Student: What surface does this nanobody cover on its target, a CopG family transcriptional regulator from Pseudomonas? Here are the starting sequences.

Target: MAGNSQLEVTLQRAQERVGRVVGALTERDADHFESEAMGYLSALRDEQLLPDGHIDRLMIDLQRARQAWRKRA

Nanobody: QVQLVESGGGLVQAGGSLRLSCAASGSTSIYSVFGWYRQAPGKQRELVATITSFGYTNYADSVKGRFTISRDNAKNTVYLQMNSLKPEDTAVYYCRHELIPRDGVYSYWGQGTQVTVSS

The predicted pose of the binder on its target:
């Protein structure tokens, strides 16, 4: 069993939120998952639960996930 | 590059069950999705179900409660358990795998497997 730090667990949870966007079936769900992920990342930054560098990267990942969804639709 | 191999299709009577498999080989990505699509003759292809690399699932309304998508990350394989099958489920089922690495978006399709549900 690999050990998980608090940072690793938080990062995995954030990545999961971002990843939901690519699996959305409808534009309404993609919009909803994207908004939820944006809110989650904002809260993590405000509470300093992830470094700003990780947040910046996750925001880029979110943009790419939405683009991937749009290209499929 | 990714290759996808579907299996598990066939002929089944209404009310029966089938389990489709799709094994992927090649490249991986932290952000990925497997999807099952289906296309009946003379109809447009439709998305049936998706599962993300983190295990989050989505289903079309027409299959909710009857179909279950799952994945085995160790085998890089996605499954579609199809229960309570109806003649309307008759179609060629396609596996799609989409990878979202840092340098782009890459989509791959399987060859398809026929599912025929007789009344």
């Amino acid at each position: 069993m690999a050990g998980n730090s608090q940072l690793e667990v938080t990062l995995q949870r954030a990545q999961e939120r971002v990843g939901r966007v690519v699996g959305a079936l409808t534009e309404r769900d993609a919009d909803h998952f994207e908004s939820e992920a944006m809110g989650y990342l904002s809260a993590l930054r405000d509470e300093q639960l992830l470094p700003d560098g990780h947040i910046d990267r996750l925001m880029i990942d979110l943009q790419r996930a939405r683009q991937a969804w749009r290209k499929r639709a | 590059q990714v290759q996808l191999v579907e299996s598990g299709g066939g002929l089944v009577q209404a009310g029966g069950s089938l389990r489709l498999s799709c094994a992927a080989s090649g490249s991986t990505s932290i952000y990925s999705v497997f999807g099952w699509y289906r296309q009946a003759p003379g109809k447009q292809r439709e998305l049936v179900a998706t599962i993300t690399s983190f295990g989050y699932t989505n289903y079309a309304d027409s299959v909710k409660g009857r179909f279950t998508i799952s994945r085995d990350n160790a085998k890089n394989t996605v499954y579609l358990q199809m229960n309570s099958l109806k003649p309307e489920d008759t179609a060629v089922y396609y596996c799609r795998h989409e990878l979202i690495p840092r340098d782009g978006v890459y989509s791959y399709w399987g060859q398809g497997t026929q599912v025929t549900v007789s009344s």

Tutor: Mainly two helical stretches, around target Q15 to G23 and D61 to R72, plus the loop residue L25 and nearby F33. Numbering is sequential along each chain, with no antibody scheme. Every structure and binding outcome here is a computed prediction rather than a measurement.

Student: The starting design is our running best. The first trial changes T to P at position 52 in the binder's CDR2, where threonine grazes target G19, R20 and G23. What happens?

Tutor: Predicted affinity is much lower, and no reliable binding pose emerges. Proline restricts the backbone and removes its amide hydrogen, which may distort the loop.

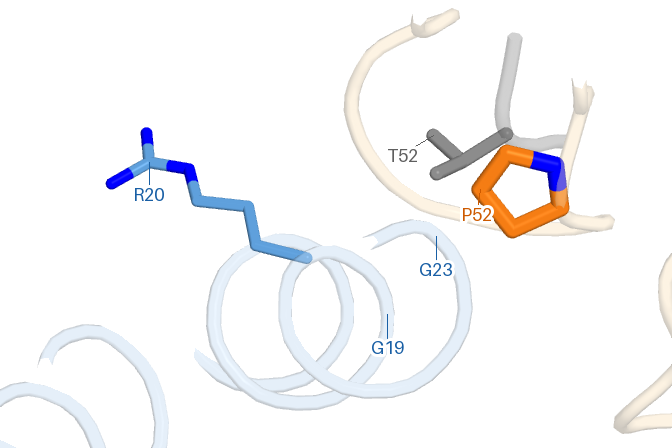
T to P at position 52 beside target G19, R20 and G23, with the old side chain gray, the new one orange and target residues blue. In every panel, a dashed line is a polar contact in that particular model; a bond that most other predictions lack is treated as absent in the text.

Student: And T to S at position 52, replacing the same lightly touching threonine?

Tutor: The predicted effect is strongly negative, again without a dependable pose. Serine keeps the hydroxyl, so threonine's branched shape may be what supports the loop. Its faint target contacts don't explain so large a loss.

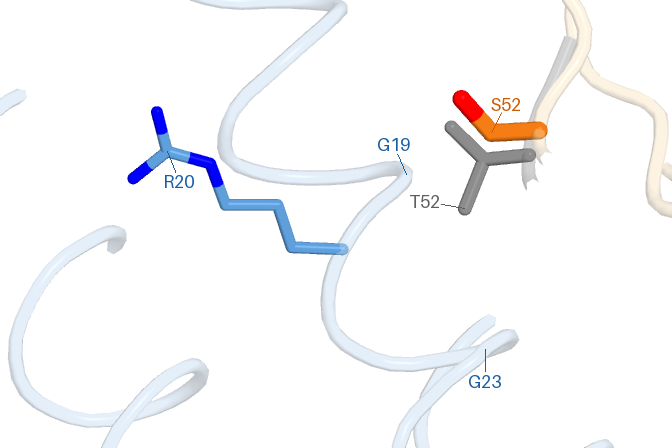
T to S at position 52, near target G19, R20 and G23.

Student: Binder R96 in CDR3 lies against target R72, positive charge beside positive charge. What about R to Q at position 96?

Tutor: That gives lower predicted affinity and an uncertain pose. Removing the repulsion is apparently not enough, perhaps because the smaller glutamine also gives up packing.

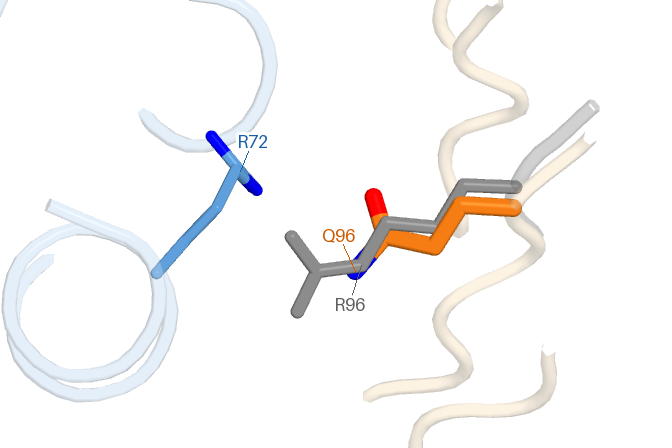
R to Q at position 96, with target R72.

Student: Next come T to Y at position 50 and Y to R at position 59, together in CDR2. Binder T50 sits against target G23 and hydrogen-bonds to its backbone, while Y59 just brushes target L25.

Tutor: The pair has a large negative predicted effect, and the complex cannot be modelled with confidence. Tyrosine could be too bulky so close to the target backbone, but either mutation might be responsible.

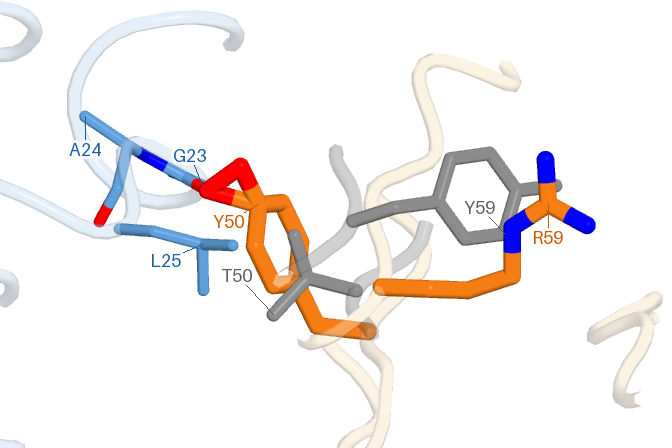
T to Y at position 50 and Y to R at position 59, with target G23, A24 and L25.

Student: In CDR1, binder Y31 rests on target Q15, V18, G19 and D61, with a hydrogen bond to D61. How does Y to T at position 31 fare?

Tutor: Predicted affinity is far lower, with no trustworthy pose. Threonine has a hydroxyl too, but is probably too short to cover that patch and reach D61.

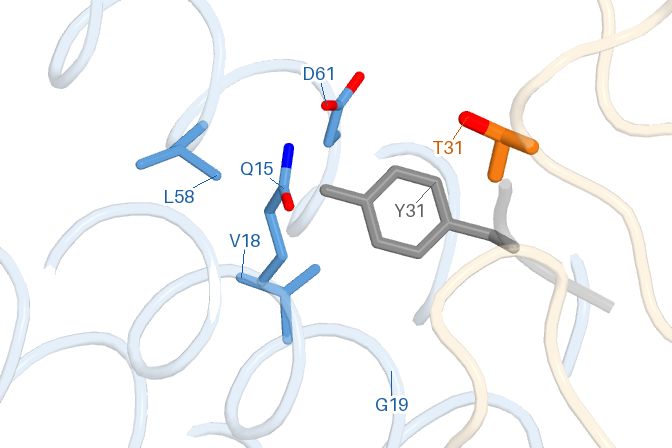
Y to T at position 31, among target Q15, V18, G19 and D61.

Student: What if that tyrosine, spanning target Q15 to D61, gets a longer replacement, Y to M at position 31?

Tutor: Here too the predicted effect is heavily negative and the pose unresolved. Methionine offers hydrophobic length, but neither a flat ring nor a hydrogen-bond donor for D61, and both may matter.

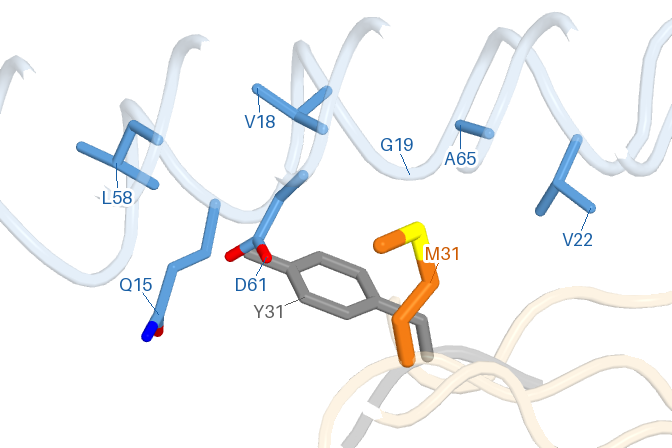
Y to M at position 31, with target Q15, V18, G19, V22 and D61.

Student: Back to the threonine bonded to the backbone of target G23. What does T to S at position 50 do?

Tutor: It leaves predicted affinity much lower, with no convincing pose. Serine could still make the bond, so threonine's methyl group likely adds packing or holds the hydroxyl in place. Glycine has no side chain, which lets a partner fit very closely.

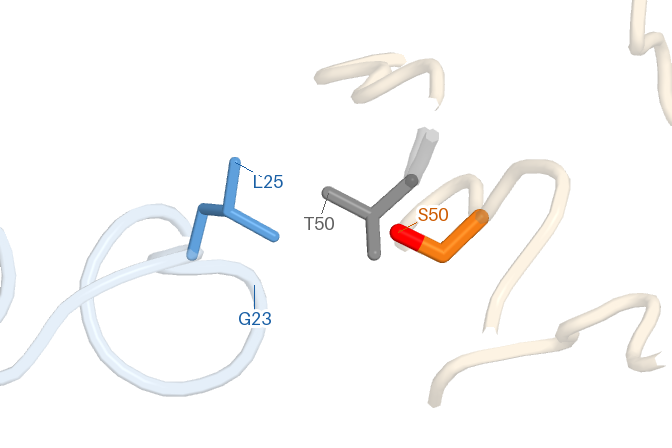
T to S at position 50, next to target G23 and L25.

Student: Binder N58 in CDR2 also hydrogen-bonds to the target's G23 backbone, and it touches L25. How about N to F at position 58?

Tutor: The predicted effect is negative, and the binder's placement becomes uncertain. A ring might suit leucine, but phenylalanine cannot supply that hydrogen bond, which plausibly helps position the binder.

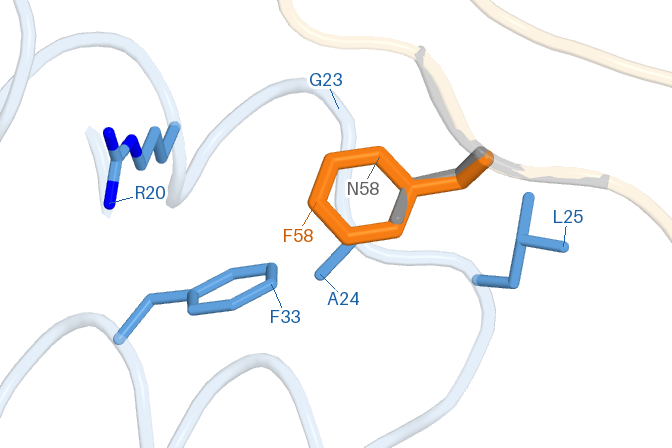
N to F at position 58, overlaid on the earlier design's pose, with target G23, L25 and F33.

Student: Binder F54, in the same loop, leans on target Q15 and E16. What follows from F to Y at position 54?

Tutor: Far lower predicted affinity, and no pose to rely on. An added hydroxyl looks harmless beside polar residues, and the contacts don't explain the result.

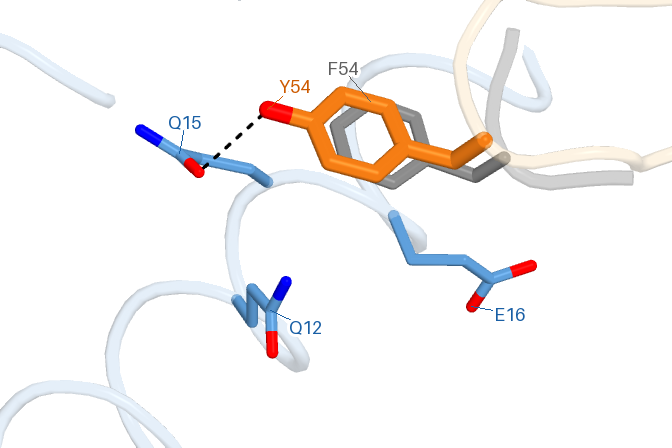
F to Y at position 54, beside target Q12, Q15 and E16.

Student: And V to K at position 105, where the CDR3 valine contacts target A68?

Tutor: The predicted effect is sharply negative, and no clear pose is found. Lysine would put a charge at a small nonpolar contact near the target's positive K71 and R72, probably a poor match.

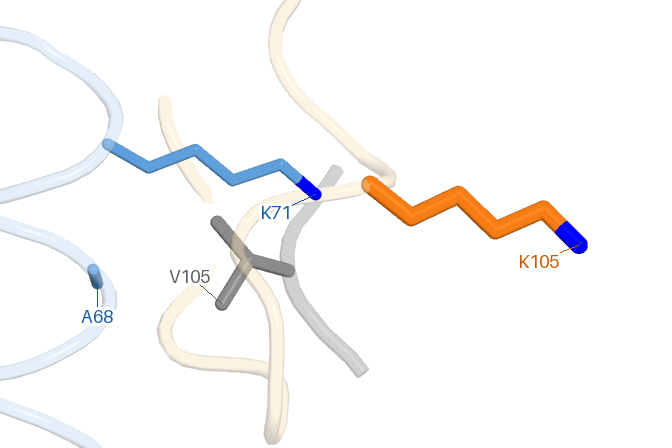
V to K at position 105, overlaid on the earlier design's pose, with target A68 and K71.

Student: Binder I30 in CDR1 only skims target Q15. What about I to L at position 30?

Tutor: Predicted affinity is higher, so this becomes the running best. Leucine likewise only skims Q15, leaving the gain unexplained by contacts. Its different branching may suit the loop.

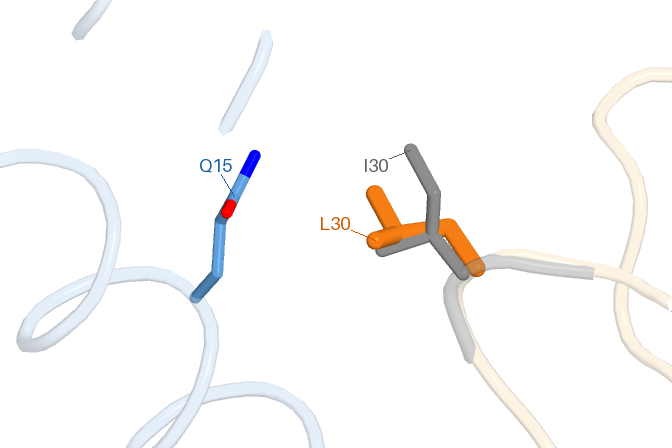
I to L at position 30, near target Q15.

Student: On that design, take I to L at position 100 with R to Q at position 102. In this CDR3, I100 touches target V22 and R64. Binder R102 is near the like-charged target R57, and its backbone hydrogen-bonds to R64.

Tutor: The predicted effect is strongly positive, and both mutations join the running best. Binder L100 nestles against target V22, A65 and A68, with a backbone hydrogen bond to R64. Binder Q102 only grazes R64, and L30 now settles against target Q15. Better nonpolar fit and less repulsion could each help, but this trial cannot divide the credit.

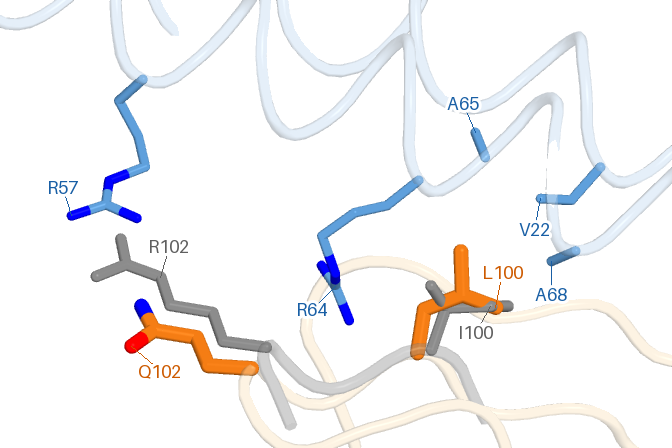
I to L at position 100 and R to Q at position 102, with target V22, R57, R64, A65 and A68.

Student: Binder R96 still presses against target R72. What does R to W at position 96 bring?

Tutor: Higher predicted affinity, and it is carried forward. Tryptophan keeps contact with R72 without the repulsion, and aromatic faces pair well with arginine. Glutamine's negative result suggests that the broad surface matters beyond neutrality, though that trial used an earlier design.

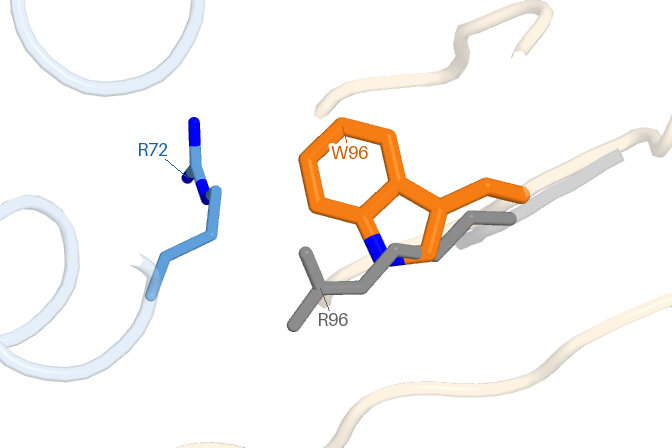
R to W at position 96, with target R72.

Student: Now L to W at position 100, where the leucine lies on target V22, A65 and A68?

Tutor: Predicted affinity comes out lower, so leucine stays. Tryptophan keeps those contacts and adds R64, but its rigid bulk may fit awkwardly between the helices. Touching more of the target need not mean fitting it better.

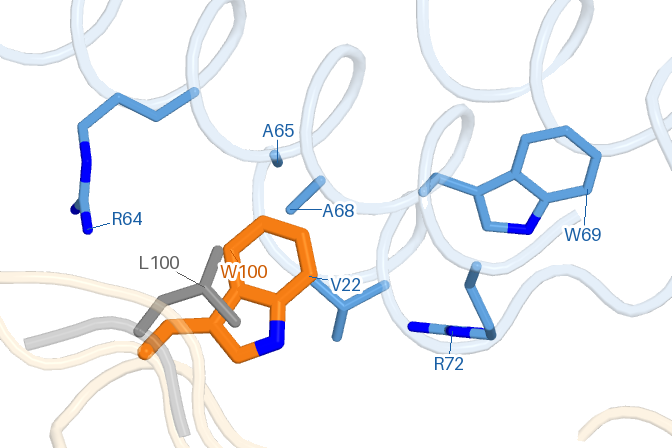
L to W at position 100, among target V22, R64, A65 and A68.

Student: And L to M at position 100, starting from the same leucine contacts?

Tutor: Predicted affinity is essentially unchanged, and the running best keeps leucine. Methionine lies against target R64 and A65 and makes a backbone hydrogen bond to R64, while losing close contact with V22 and A68. A flexible, similarly sized hydrophobic side chain seems able to find an equivalent fit.

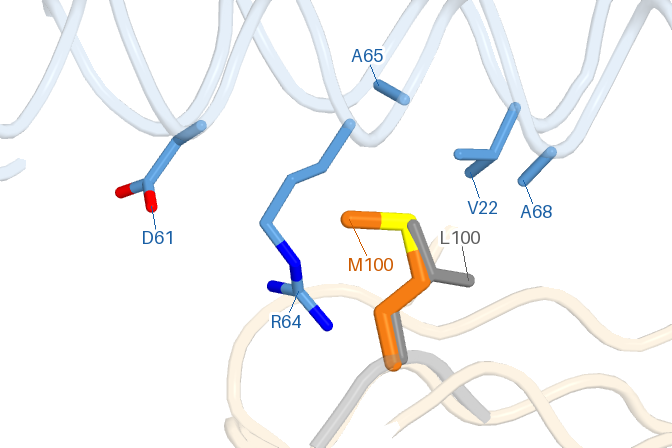
L to M at position 100, with target V22, R64, A65 and A68.

Student: Binder Y31 still covers target Q15, V18 and G19 and bonds to D61. What happens with Y to W at position 31?

Tutor: The predicted effect is negative. Tryptophan preserves those contacts, including a hydrogen bond to D61, and also reaches target L58. Nothing lost explains the result, though the larger ring may sit or bond at a less favorable angle.

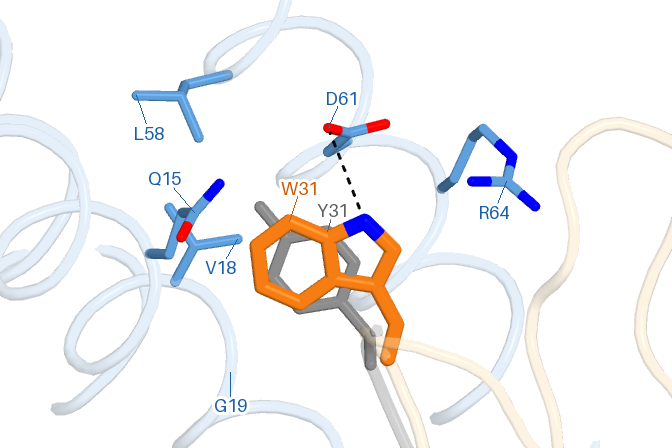
Y to W at position 31, with target Q15, V18, G19, L58 and D61.

Student: In the running best, binder N58 touches target L25 and F33 and bonds to the G23 backbone. How does N to Y at position 58 do?

Tutor: Its predicted affinity is much lower. Tyrosine lies against G23 and F33 but loses the hydrogen bond and the L25 contact. Neighboring binder Y56 leaves target F33 and gains a hydrogen bond to E16. As with phenylalanine, a ring seems a poor substitute for the compact amide, and here it may displace its neighbor.

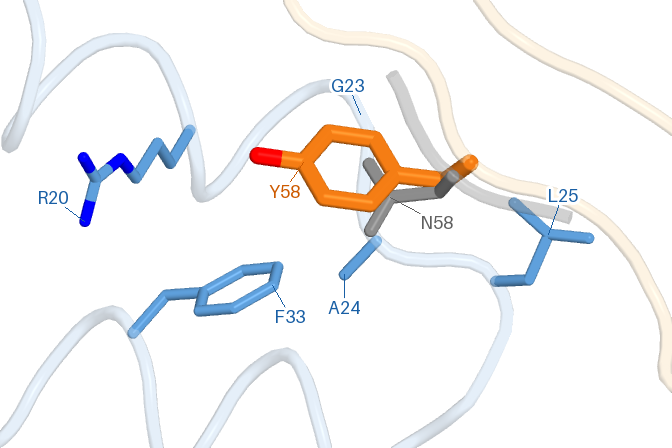
N to Y at position 58, with target G23, L25 and F33.

Student: What about Y to I at position 31, replacing the ring that lies over target Q15, V18 and G19 and bonds to D61?

Tutor: Predicted affinity is lower than for the running best. Isoleucine touches Q15, V18 and D61, but loses G19 and the hydrogen bond. Elsewhere, binder Y37 bonds to target R72, and binder T52 bonds to E16 and meets R20. Meanwhile, binder F54 leaves target Q15 and L100 leaves A68. The interface seems to shift without making up for the tyrosine.

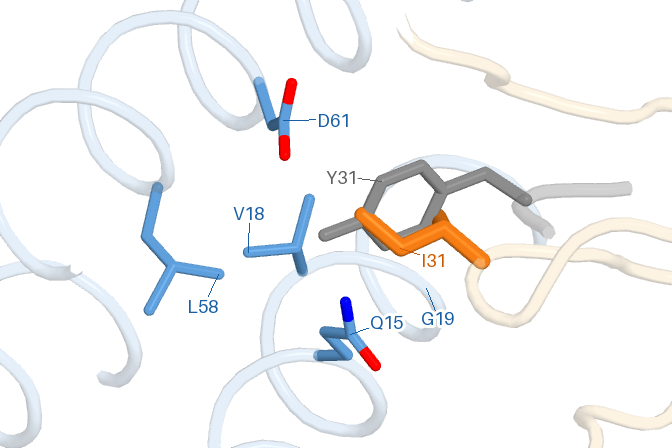
Y to I at position 31, with target Q15, V18, G19 and D61.

Student: Which design is best overall?

Tutor: The one carrying I to L at position 30, R to W at position 96, I to L at position 100 and R to Q at position 102. Its predicted affinity is far higher than the starting design's, and its interface is modelled with confidence.

Final design: QVQLVESGGGLVQAGGSLRLSCAASGSTSLYSVFGWYRQAPGKQRELVATITSFGYTNYADSVKGRFTISRDNAKNTVYLQMNSLKPEDTAVYYCWHELLPQDGVYSYWGQGTQVTVSS

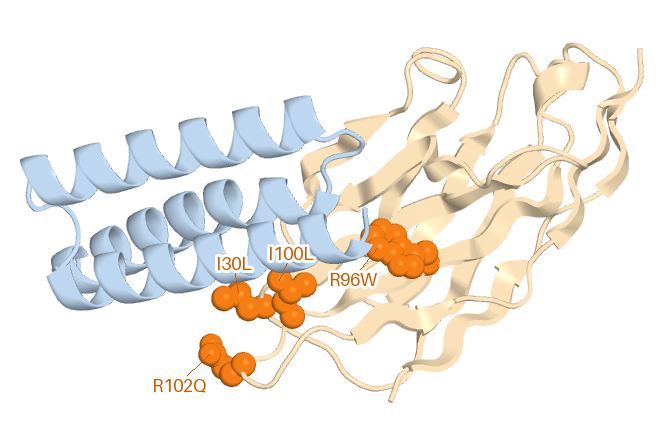
The whole final complex, with the target pale blue, the binder pale orange and side chains that differ from the start as orange spheres.

Student: So what does this target want from a binder?

Tutor: The predictions favor tyrosine at binder position 31, covering target Q15, V18 and G19 and bonding to D61, with leucine beside it at 30. They favor compact polar side chains, T50 and N58, bonding to the target's exposed G23 backbone, along with T52 and F54 in that loop.

In CDR3, they favor a medium hydrophobic residue at 100, leucine or methionine, near target A65, and tryptophan at 96 against target R72. Glutamine at 102 is supported only in combination with L100. The modelled interface also has binder V105 on target A68 and an E98 salt bridge to R72, though E98 is never varied.

They disfavor positive charge facing the target's arginine-rich helix, rings at 58, and tryptophan at 31 or 100. Even small changes in CDR2, such as removing a methyl at 50 or 52 or adding a hydroxyl at 54, are predicted to be costly.